Editing a minibinder against an actinomycete STAS domain protein

The target is a STAS domain-containing protein from Actinomycetes: MAHGLQIHLHLDRGVPVLELTGDLDLTTADELRVHGRELVDAALDRTRSDAAGVSEPPAVVVLDASGVTFVDSSGLGAVVSILKRALAHRAGFSIAGSGPQLRARLAQTGLDRVVALHASTGEAVVAAIGPAADPNRRIPEGGHRAGRGDGAG

The starting design is a 90-residue minibinder: MTTTRPIPNARLSDSEAFLEAYEAIDEIAAAHGFAELDSVRSRRIEPGLSEVYLDFLDEDGTSRAGRLILTMREDDDGRVAAEIRVEPLQ

Backbone model:
């Protein structure tokens, strides 16, 4: 049992969701980095294997941060390591349920311009599934991700 | 000469610059033996100018290898320029 951080991956409508509960700090960062990458690899390797010979859109990994209570620089480093692992699989990466502390760190590092932020895993999963499941954009033409600056206006 | 004004894709170019910078980090880190990203933090130097410090461990994963510094400079139009420099272990 990990002390200070629980890490769990599940599929929500086929979308890998990496759930984090607890603190993201010096004492838990290594566990997230190592175990989190293993879980992402396993989930995305299965997706890639299932899609052999069939063209499919790139997968998206959702980081569920709704249970995260604290984040420091070591914890953010581990989150970036997970992001880069998803990118190495040519998968997208989004964060759901981020609290003010994590959001502030993402903004201060420019990562909020790289990673989509959603209020909940439900919203993140809908966005990951595709256009037919994402008609509820905030504004009539919706938020094209880069042009509208999600969260920044 | 001309007045710069926001255009629909201005935020897109900012996102692309940050994505390119974060993707380049892997290439630069590998070239310097920076094997494992240990921490990411930022410091505001002055309004519109920040530095992001990416601290790395060596290939053994136990000792500090060095740092990449991402400098972010925002202009009055909200566009962000980014550049990376290396600060290896002394």
């Amino acid at each position: 049992m990990a002390h200070g951080l629980q890490i769990h991956l599940h599929l929500d409508r086929g979308v890998p969701v990496l759930e984090l509960t607890g603190d993201l700090d010096l004492t838990t960062a290594d566990e997230l980095r190592v175990h989190g990458r293993e879980l992402v690899d396993a989930a995305l390797d299965r997706t890639r294997s299932d899609a052999a010979g069939v063209s499919e859109p790139p997968a998206v990994v959702v980081l569920d941060a709704s249970g995260v209570t604290f984040v420091d620089s070591s914890g953010l480093g581990a989150v970036v390591s997970i992001l880069k692992r998803a990118l190495a699989h040519r998968a997208g990466f989004s964060i759901a349920g981020s609290g003010p502390q994590l959001r502030a760190r993402l903004a201060q590092t420019g990562l909020d311009r790289v990673v989509a932020l959603h209020a909940s895993t439900g919203e993140a999963v809908v966005a990951a599934i595709g256009p037919a499941a994402d008609p509820n954009r905030r504004i009539p033409e919706g938020g094209h991700r880069a042009g509208r600056g999600d969260g920044a206006g | 000469m001309t007045t710069t004004r926001p255009i629909p894709n201005a935020r897109l170019s900012d996102s692309e610059a940050f994505l390119e910078a974060y993707e380049a980090i892997d290439e630069i880190a590998a070239a310097h033996g920076f094997a494992e990203l240990d921490s990411v933090r930022s410091r505001r130097i002055e309004p519109g100018l920040s530095e992001v410090y990416l601290d790395f461990l060596d290939e053994d994963g136990t000792s500090r290898a060095g740092r990449l510094i991402l400098t972010m400079r925002e202009d009055d139009d909200g566009r962000v320029a980014a550049e990376i420099r290396v600060e290896p272990l002394q």

The binder's first helix lies against the target's Lys84 and the stretch from Thr109 to Arg113. A binder loop reaches target Arg33 and Arg37, and the strand that follows runs along the target helix bearing Ser73, Gly77 and Val80. All structures and binding outcomes here are computed, with no experiment behind them. Edits always refer to binder residues.

1. p.Arg5Glu reverses the charge of a loop residue with no stable target contact. Carrying it, the binder is predicted to bind far more weakly than the start, our first working design. No reliable pose emerges, and the contacts do not explain why.

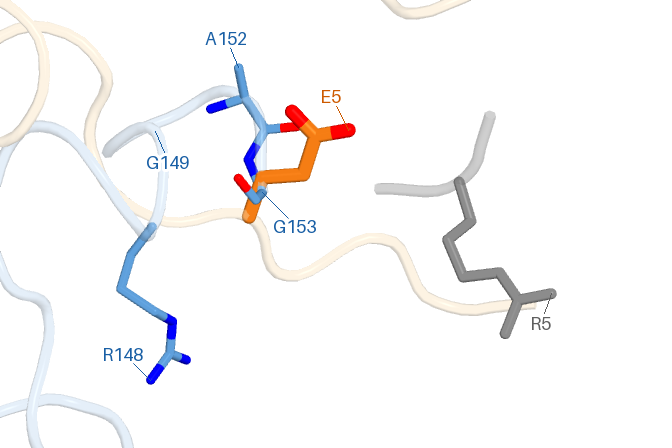
p.Arg5Glu overlaid on the earlier pose near target Arg148 and Gly149, with the old side chain gray, the new one orange and target residues blue. Each close-up shows one of several predicted models, with close polar atoms joined by dashes; only those that persist from model to model count as bonds in the text.

2. p.Tyr22Val replaces a first-helix tyrosine that rests on target Leu111 and hydrogen-bonds to Lys84 and the Thr109 backbone. Set against the working design, this variant is a much weaker predicted binder. Its placement is uncertain; valine probably lacks the reach and hydroxyl this site needs.

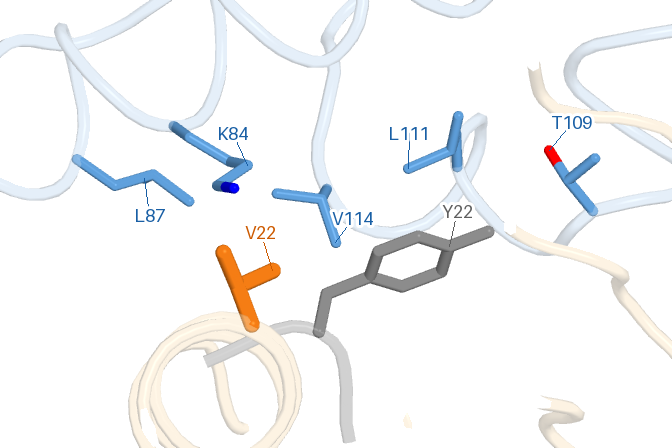
p.Tyr22Val with target Lys84, Thr109 and Leu111.

3. p.Arg11Glu reverses another loop charge that has no lasting target partner. The prediction: a far worse binder. There is no dependable pose, and no lost contact to blame.

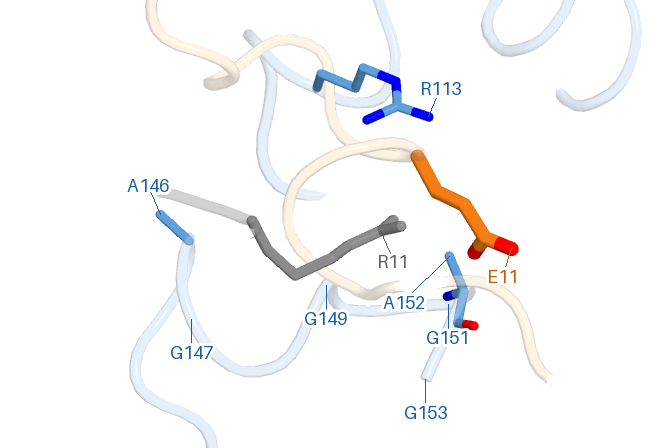
p.Arg11Glu overlaid on the earlier pose near target Arg113 and Ala146.

4. p.Leu12Ile moves the side-chain branch of a loop residue that makes no consistent target contact. With it, modelled binding is severely impaired. The complex is poorly defined, for reasons the interface does not reveal.

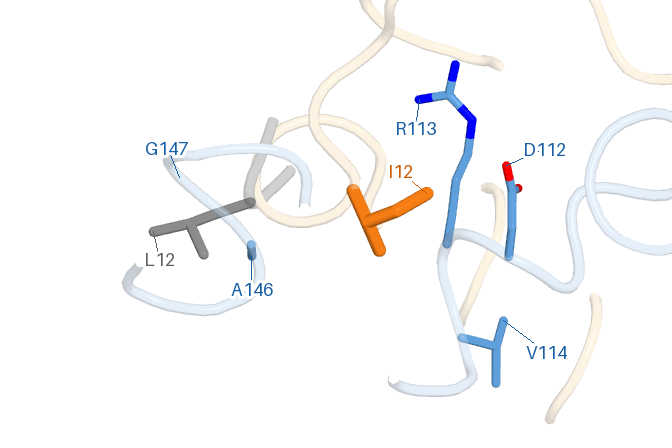
p.Leu12Ile overlaid on the earlier pose near target Asp112, Arg113 and Val114.

5. p.Val40Ile enlarges a first-strand residue that pairs backbones with target Ser73 and sits against Leu76, Gly77 and Val80. This variant is expected to bind much more weakly than the working design. It finds no convincing pose, suggesting little room for an extra methyl.

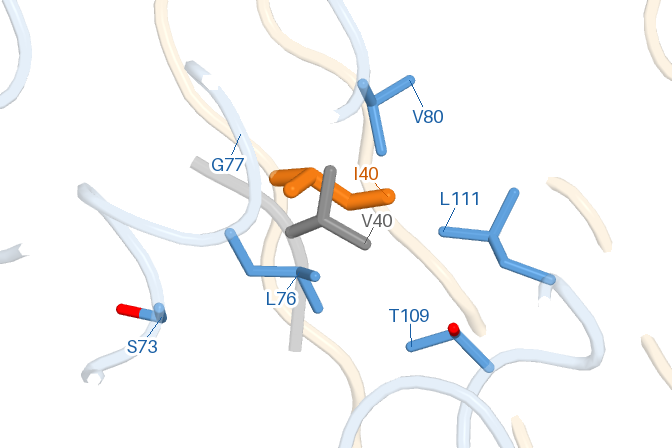
p.Val40Ile with target Ser73, Leu76, Gly77 and Val80.

6. p.Val52Met lengthens a second-strand residue resting on target Thr109. The computed result: a far worse binder. Docking becomes uncertain, perhaps because flexible methionine crowds a space that compact valine fits.

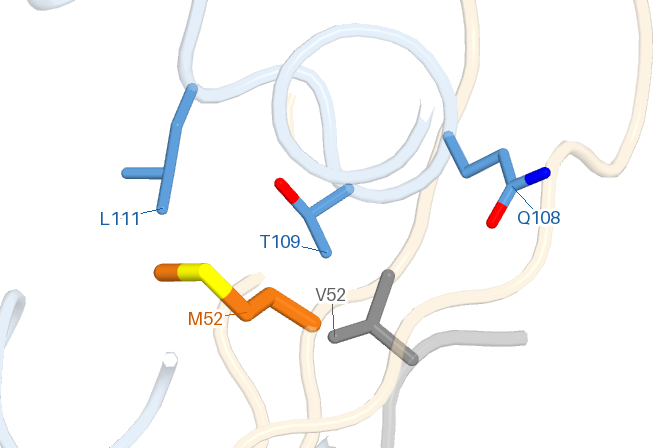
p.Val52Met with target Gln108, Thr109 and Leu111.

7. p.Glu23Arg changes a helix residue grazing target Lys84, while p.Glu36Asp shortens a loop residue salt-bridged to target Arg33 and Arg37. Carrying both, the binder improves in predicted binding and becomes the working design. Neither new residue holds a steady contact, although binder Asp38 gains a backbone hydrogen bond to Arg33. Losing salt bridges hardly explains a gain, and neither edit can be credited alone.

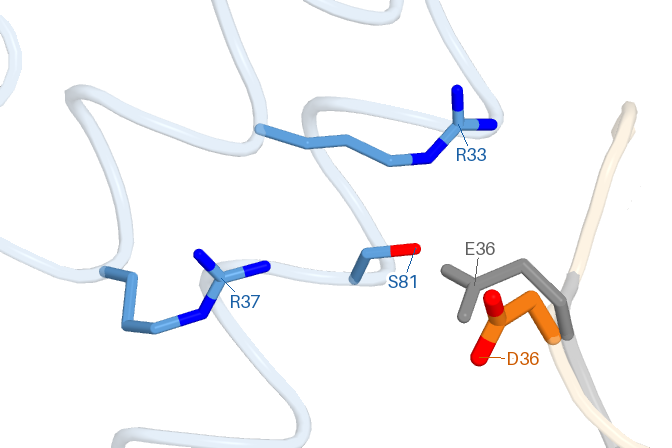
p.Glu36Asp with target Arg33, Arg37 and Ser81.

8. p.Leu19Asn puts an amide in place of a helix leucine touching target Leu87 and Val114. Against the working design, the variant is a much weaker modelled binder. No trustworthy pose remains, plausibly because asparagine makes a poor partner for these nonpolar side chains.

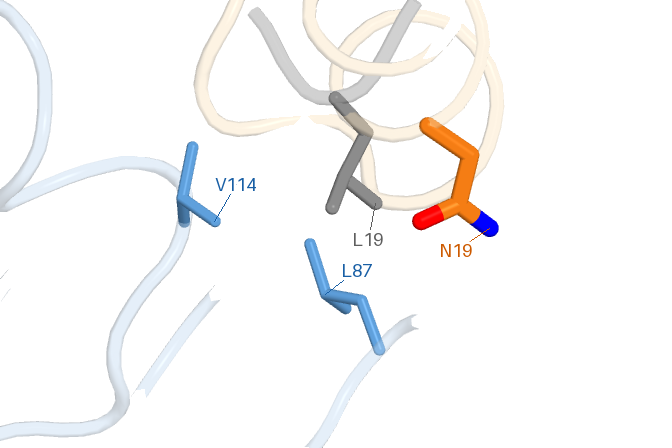
p.Leu19Asn overlaid on the earlier pose near target Leu87 and Val114.

9. p.Tyr22Asn removes the ring contacting target Leu111 and Thr109, and p.Asp26Arg reverses a helix charge paired with target Lys84. The prediction: a far worse binder, without a settled pose. Losing tyrosine could suffice, as variant 2 suggests, though arginine may also repel Lys84.

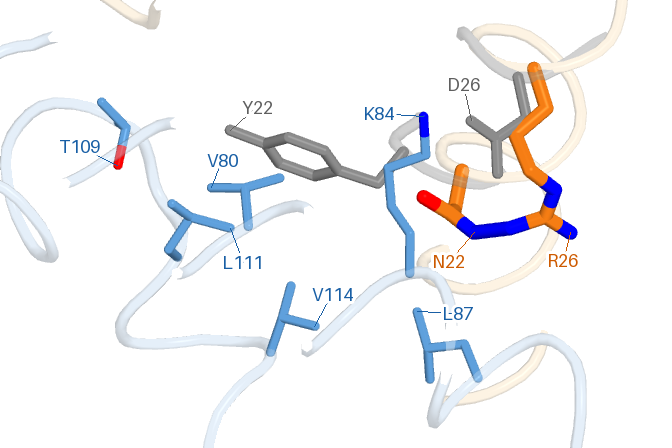
p.Tyr22Asn and p.Asp26Arg overlaid on the earlier pose near target Lys84, Thr109 and Leu111.

10. p.Asp26Phe puts an aromatic ring in place of the aspartate salt-bridged to target Lys84. With this edit, predicted binding improves greatly, and the variant becomes the working design. Phe26 lies against target Val80, Lys84 and Leu87. Binder Asp36 now touches Arg33, salt-bridges to Arg37 and hydrogen-bonds to Ser81, while Asp38 loses its Arg33 bond. Lysine has a long hydrocarbon stem, and covering it and its nonpolar neighbors probably outweighs an exposed ion pair.

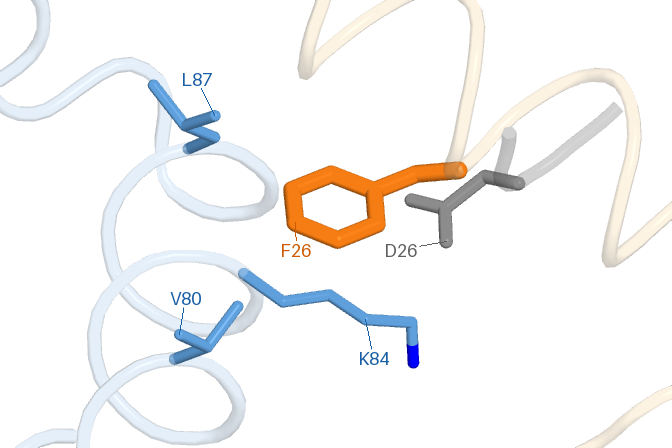
p.Asp26Phe with target Val80, Lys84 and Leu87.

11. p.Leu12Ile, p.Leu19Met, p.Val40Phe and p.Gly78Ser come together. Leu19 brushes target Val114, Val40 sits on the Ser73 helix, and Leu12 and Gly78 have no stable target contacts. The variant is expected to bind far more weakly than the working design, and cannot be placed reliably. Crowding at position 40 would fit variant 5, but p.Leu12Ile was also damaging alone.

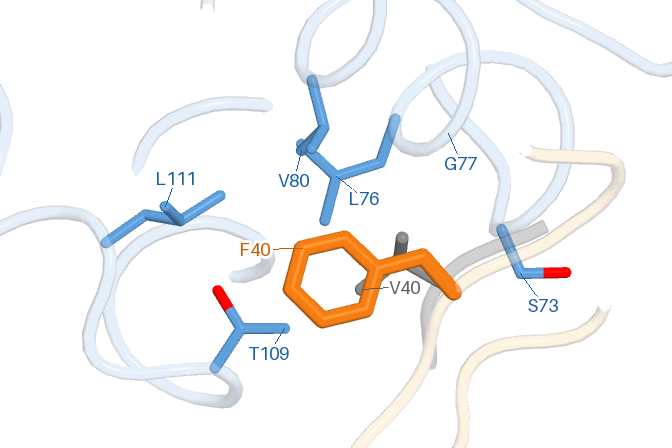
p.Val40Phe with target Ser73, Leu76, Gly77 and Val80.

12. p.Leu37Val shortens a loop residue that touches target Gly77 and Val80 and hydrogen-bonds through its backbone to Arg33. The computed result: a better binder, and the new working design. Val37 keeps those contacts and adds Ser81. Binder Asp38 gains a backbone hydrogen bond and salt bridge to Arg33, which Asp36 releases. The smaller side chain may let the loop settle more snugly.

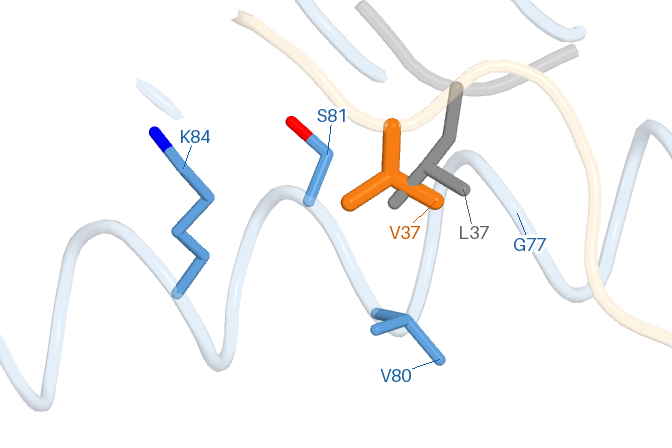
p.Leu37Val with target Gly77, Val80 and Ser81.

13. p.Phe18Thr removes a helix ring lying on target Gly110 and Arg113. Carrying it, the binder is essentially unchanged in predicted binding, so the working design stays. Thr18 keeps both contacts and adds Val114, and binder Ser15 leans on Arg113, but Asp38 loses its Arg33 bonds. The ring appears dispensable.

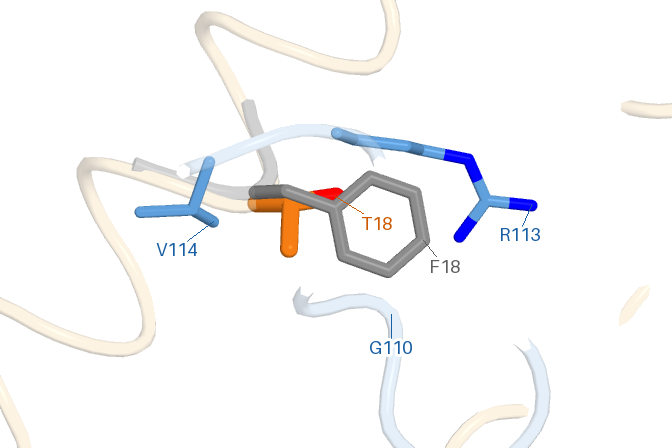
p.Phe18Thr with target Gly110, Arg113 and Val114.

14. p.Ser15Asp adds charge to a helix residue hydrogen-bonded to the backbone of target Arg113. This variant is a roughly equivalent predicted binder and is not kept. Asp15 touches Arg113 without forming a salt bridge, apparently trading one modest contact for another.

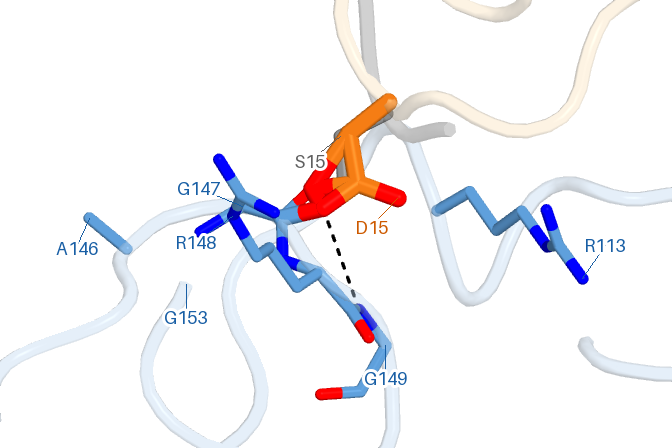
p.Ser15Asp with target Arg113 and Arg148.

15. p.Ser13Glu alters a loop residue skimming target Arg113, and p.Leu54Gln a second-strand residue skimming target Val80. The prediction: a far worse binder, with no credible pose. Such faint contacts explain little, though glutamine might disturb the binder's own hydrophobic packing.

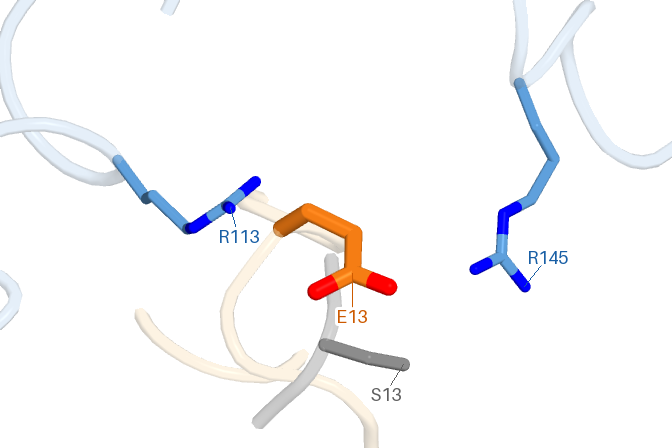
p.Ser13Glu overlaid on the earlier pose near target Arg113 and Arg145.

16. p.Phe18Asp and p.Phe26Glu replace rings with acids, alongside p.Val37Leu and p.Ser39Ala. On the target, Phe18 touches Gly110 and Arg113; Phe26 touches Val80, Leu83, Lys84 and Leu87; Val37 touches Arg33, Gly77, Val80 and Ser81; and Ser39 touches Ser73. Together the edits severely impair modelled binding and leave the pose unresolved. Undoing the gains at 26 and 37 probably contributes, but no edit is isolated.

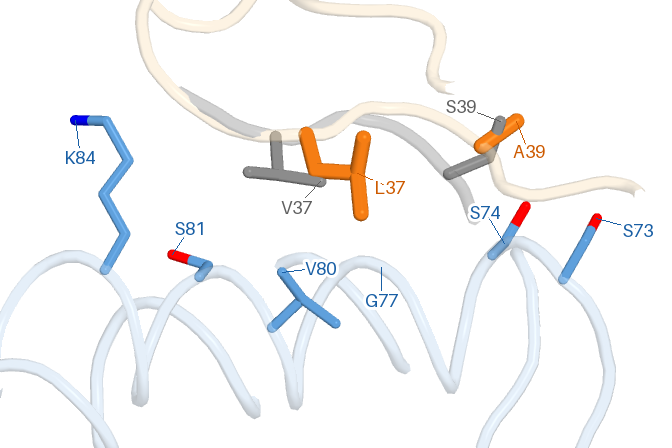
p.Val37Leu and p.Ser39Ala overlaid on the earlier pose near target Ser73, Gly77 and Val80.

17. p.Asp14Ala, p.Phe18Thr, p.Ser42Ala and p.Ser50Thr span the helix and first two strands. Phe18 rests on target Gly110 and Arg113, Ser42 hydrogen-bonds to target Gln108, and Asp14 and Ser50 currently lack steady contacts. The variant is a stronger predicted binder and becomes the working design. Thr18 hydrogen-bonds to Arg113 and touches Gly110 and Val114, while Ala42 sits against Gln108 and Thr109. Ala14 grazes Arg113, Thr50 grazes Gln108, and Asp38 loses its Arg33 bonds. Since p.Phe18Thr was neutral alone, the gain presumably needs at least one of the other edits.

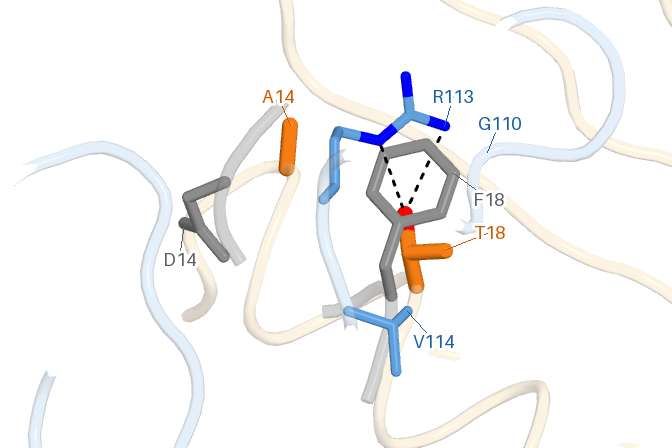
p.Phe18Thr and p.Asp14Ala with target Gly110, Arg113 and Val114.

18. p.Asp38Glu lengthens a first-strand acid that lightly touches target Arg33, Ser73, Ser74 and Gly77. The computed result: no real change in binding, so the working design stays. Glu38 makes the same glancing contacts, suggesting length matters little here. Binder Glu74 gains a salt bridge to target Arg113 without evident benefit.

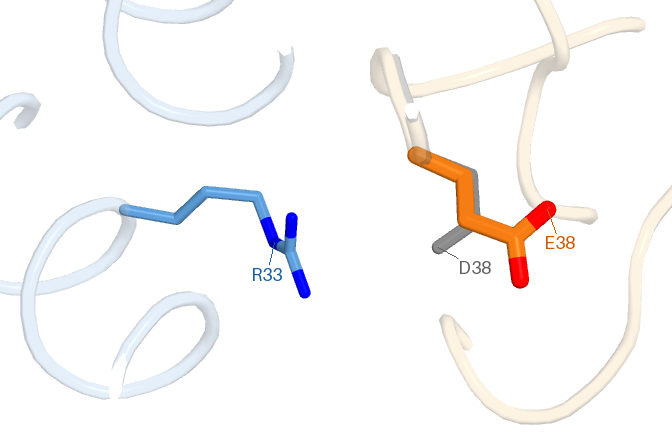
p.Asp38Glu with target Arg33.

The best design overall is variant 17, which has a confidently modelled interface and is predicted to bind far better than the start: MTTTRPIPNARLSASEATLEAYRAIFEIAAAHGFADVDSVRARRIEPGLTEVYLDFLDEDGTSRAGRLILTMREDDDGRVAAEIRVEPLQ

It carries p.Asp14Ala, p.Phe18Thr, p.Glu23Arg, p.Asp26Phe, p.Glu36Asp, p.Leu37Val, p.Ser42Ala and p.Ser50Thr.

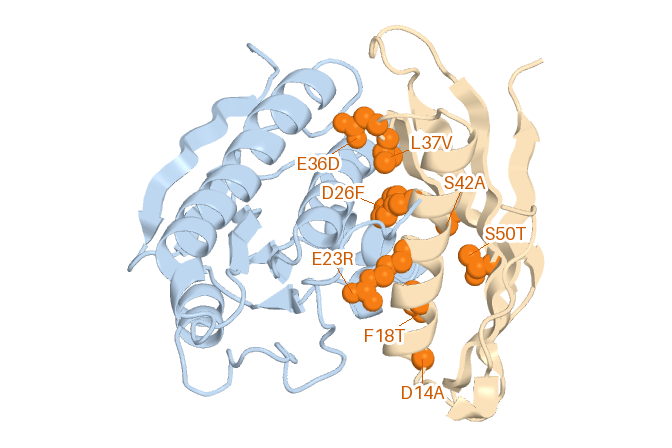
The final complex, with the target pale blue, the binder pale orange and side chains that differ from the start as orange spheres.

The predictions favor a binder that covers the target's nonpolar surface with well-fitted side chains. On the binder helix, that means phenylalanine at 26 over target Val80, Lys84 and Leu87, tyrosine at 22 reaching Leu111 and the Thr109 backbone, and leucine at 19 beside Leu87. Compact valines suit binder positions 37 and 40 against target Gly77 and Val80, and 52 against Thr109, with the backbone of 40 paired to Ser73. Binder Asp36 adds polar contacts with target Arg37 and Ser81, while positions 15, 18 and 38 tolerate the substitutions tried there singly.

The models argue against shrinking Tyr22, putting a polar residue at 19 or a charge at 26, and enlarging the valines. They also discourage casual changes to the binder's N-terminal loop, where edits at 5, 11 and 12 each upset the predicted complex despite those residues having no steady hold on the target.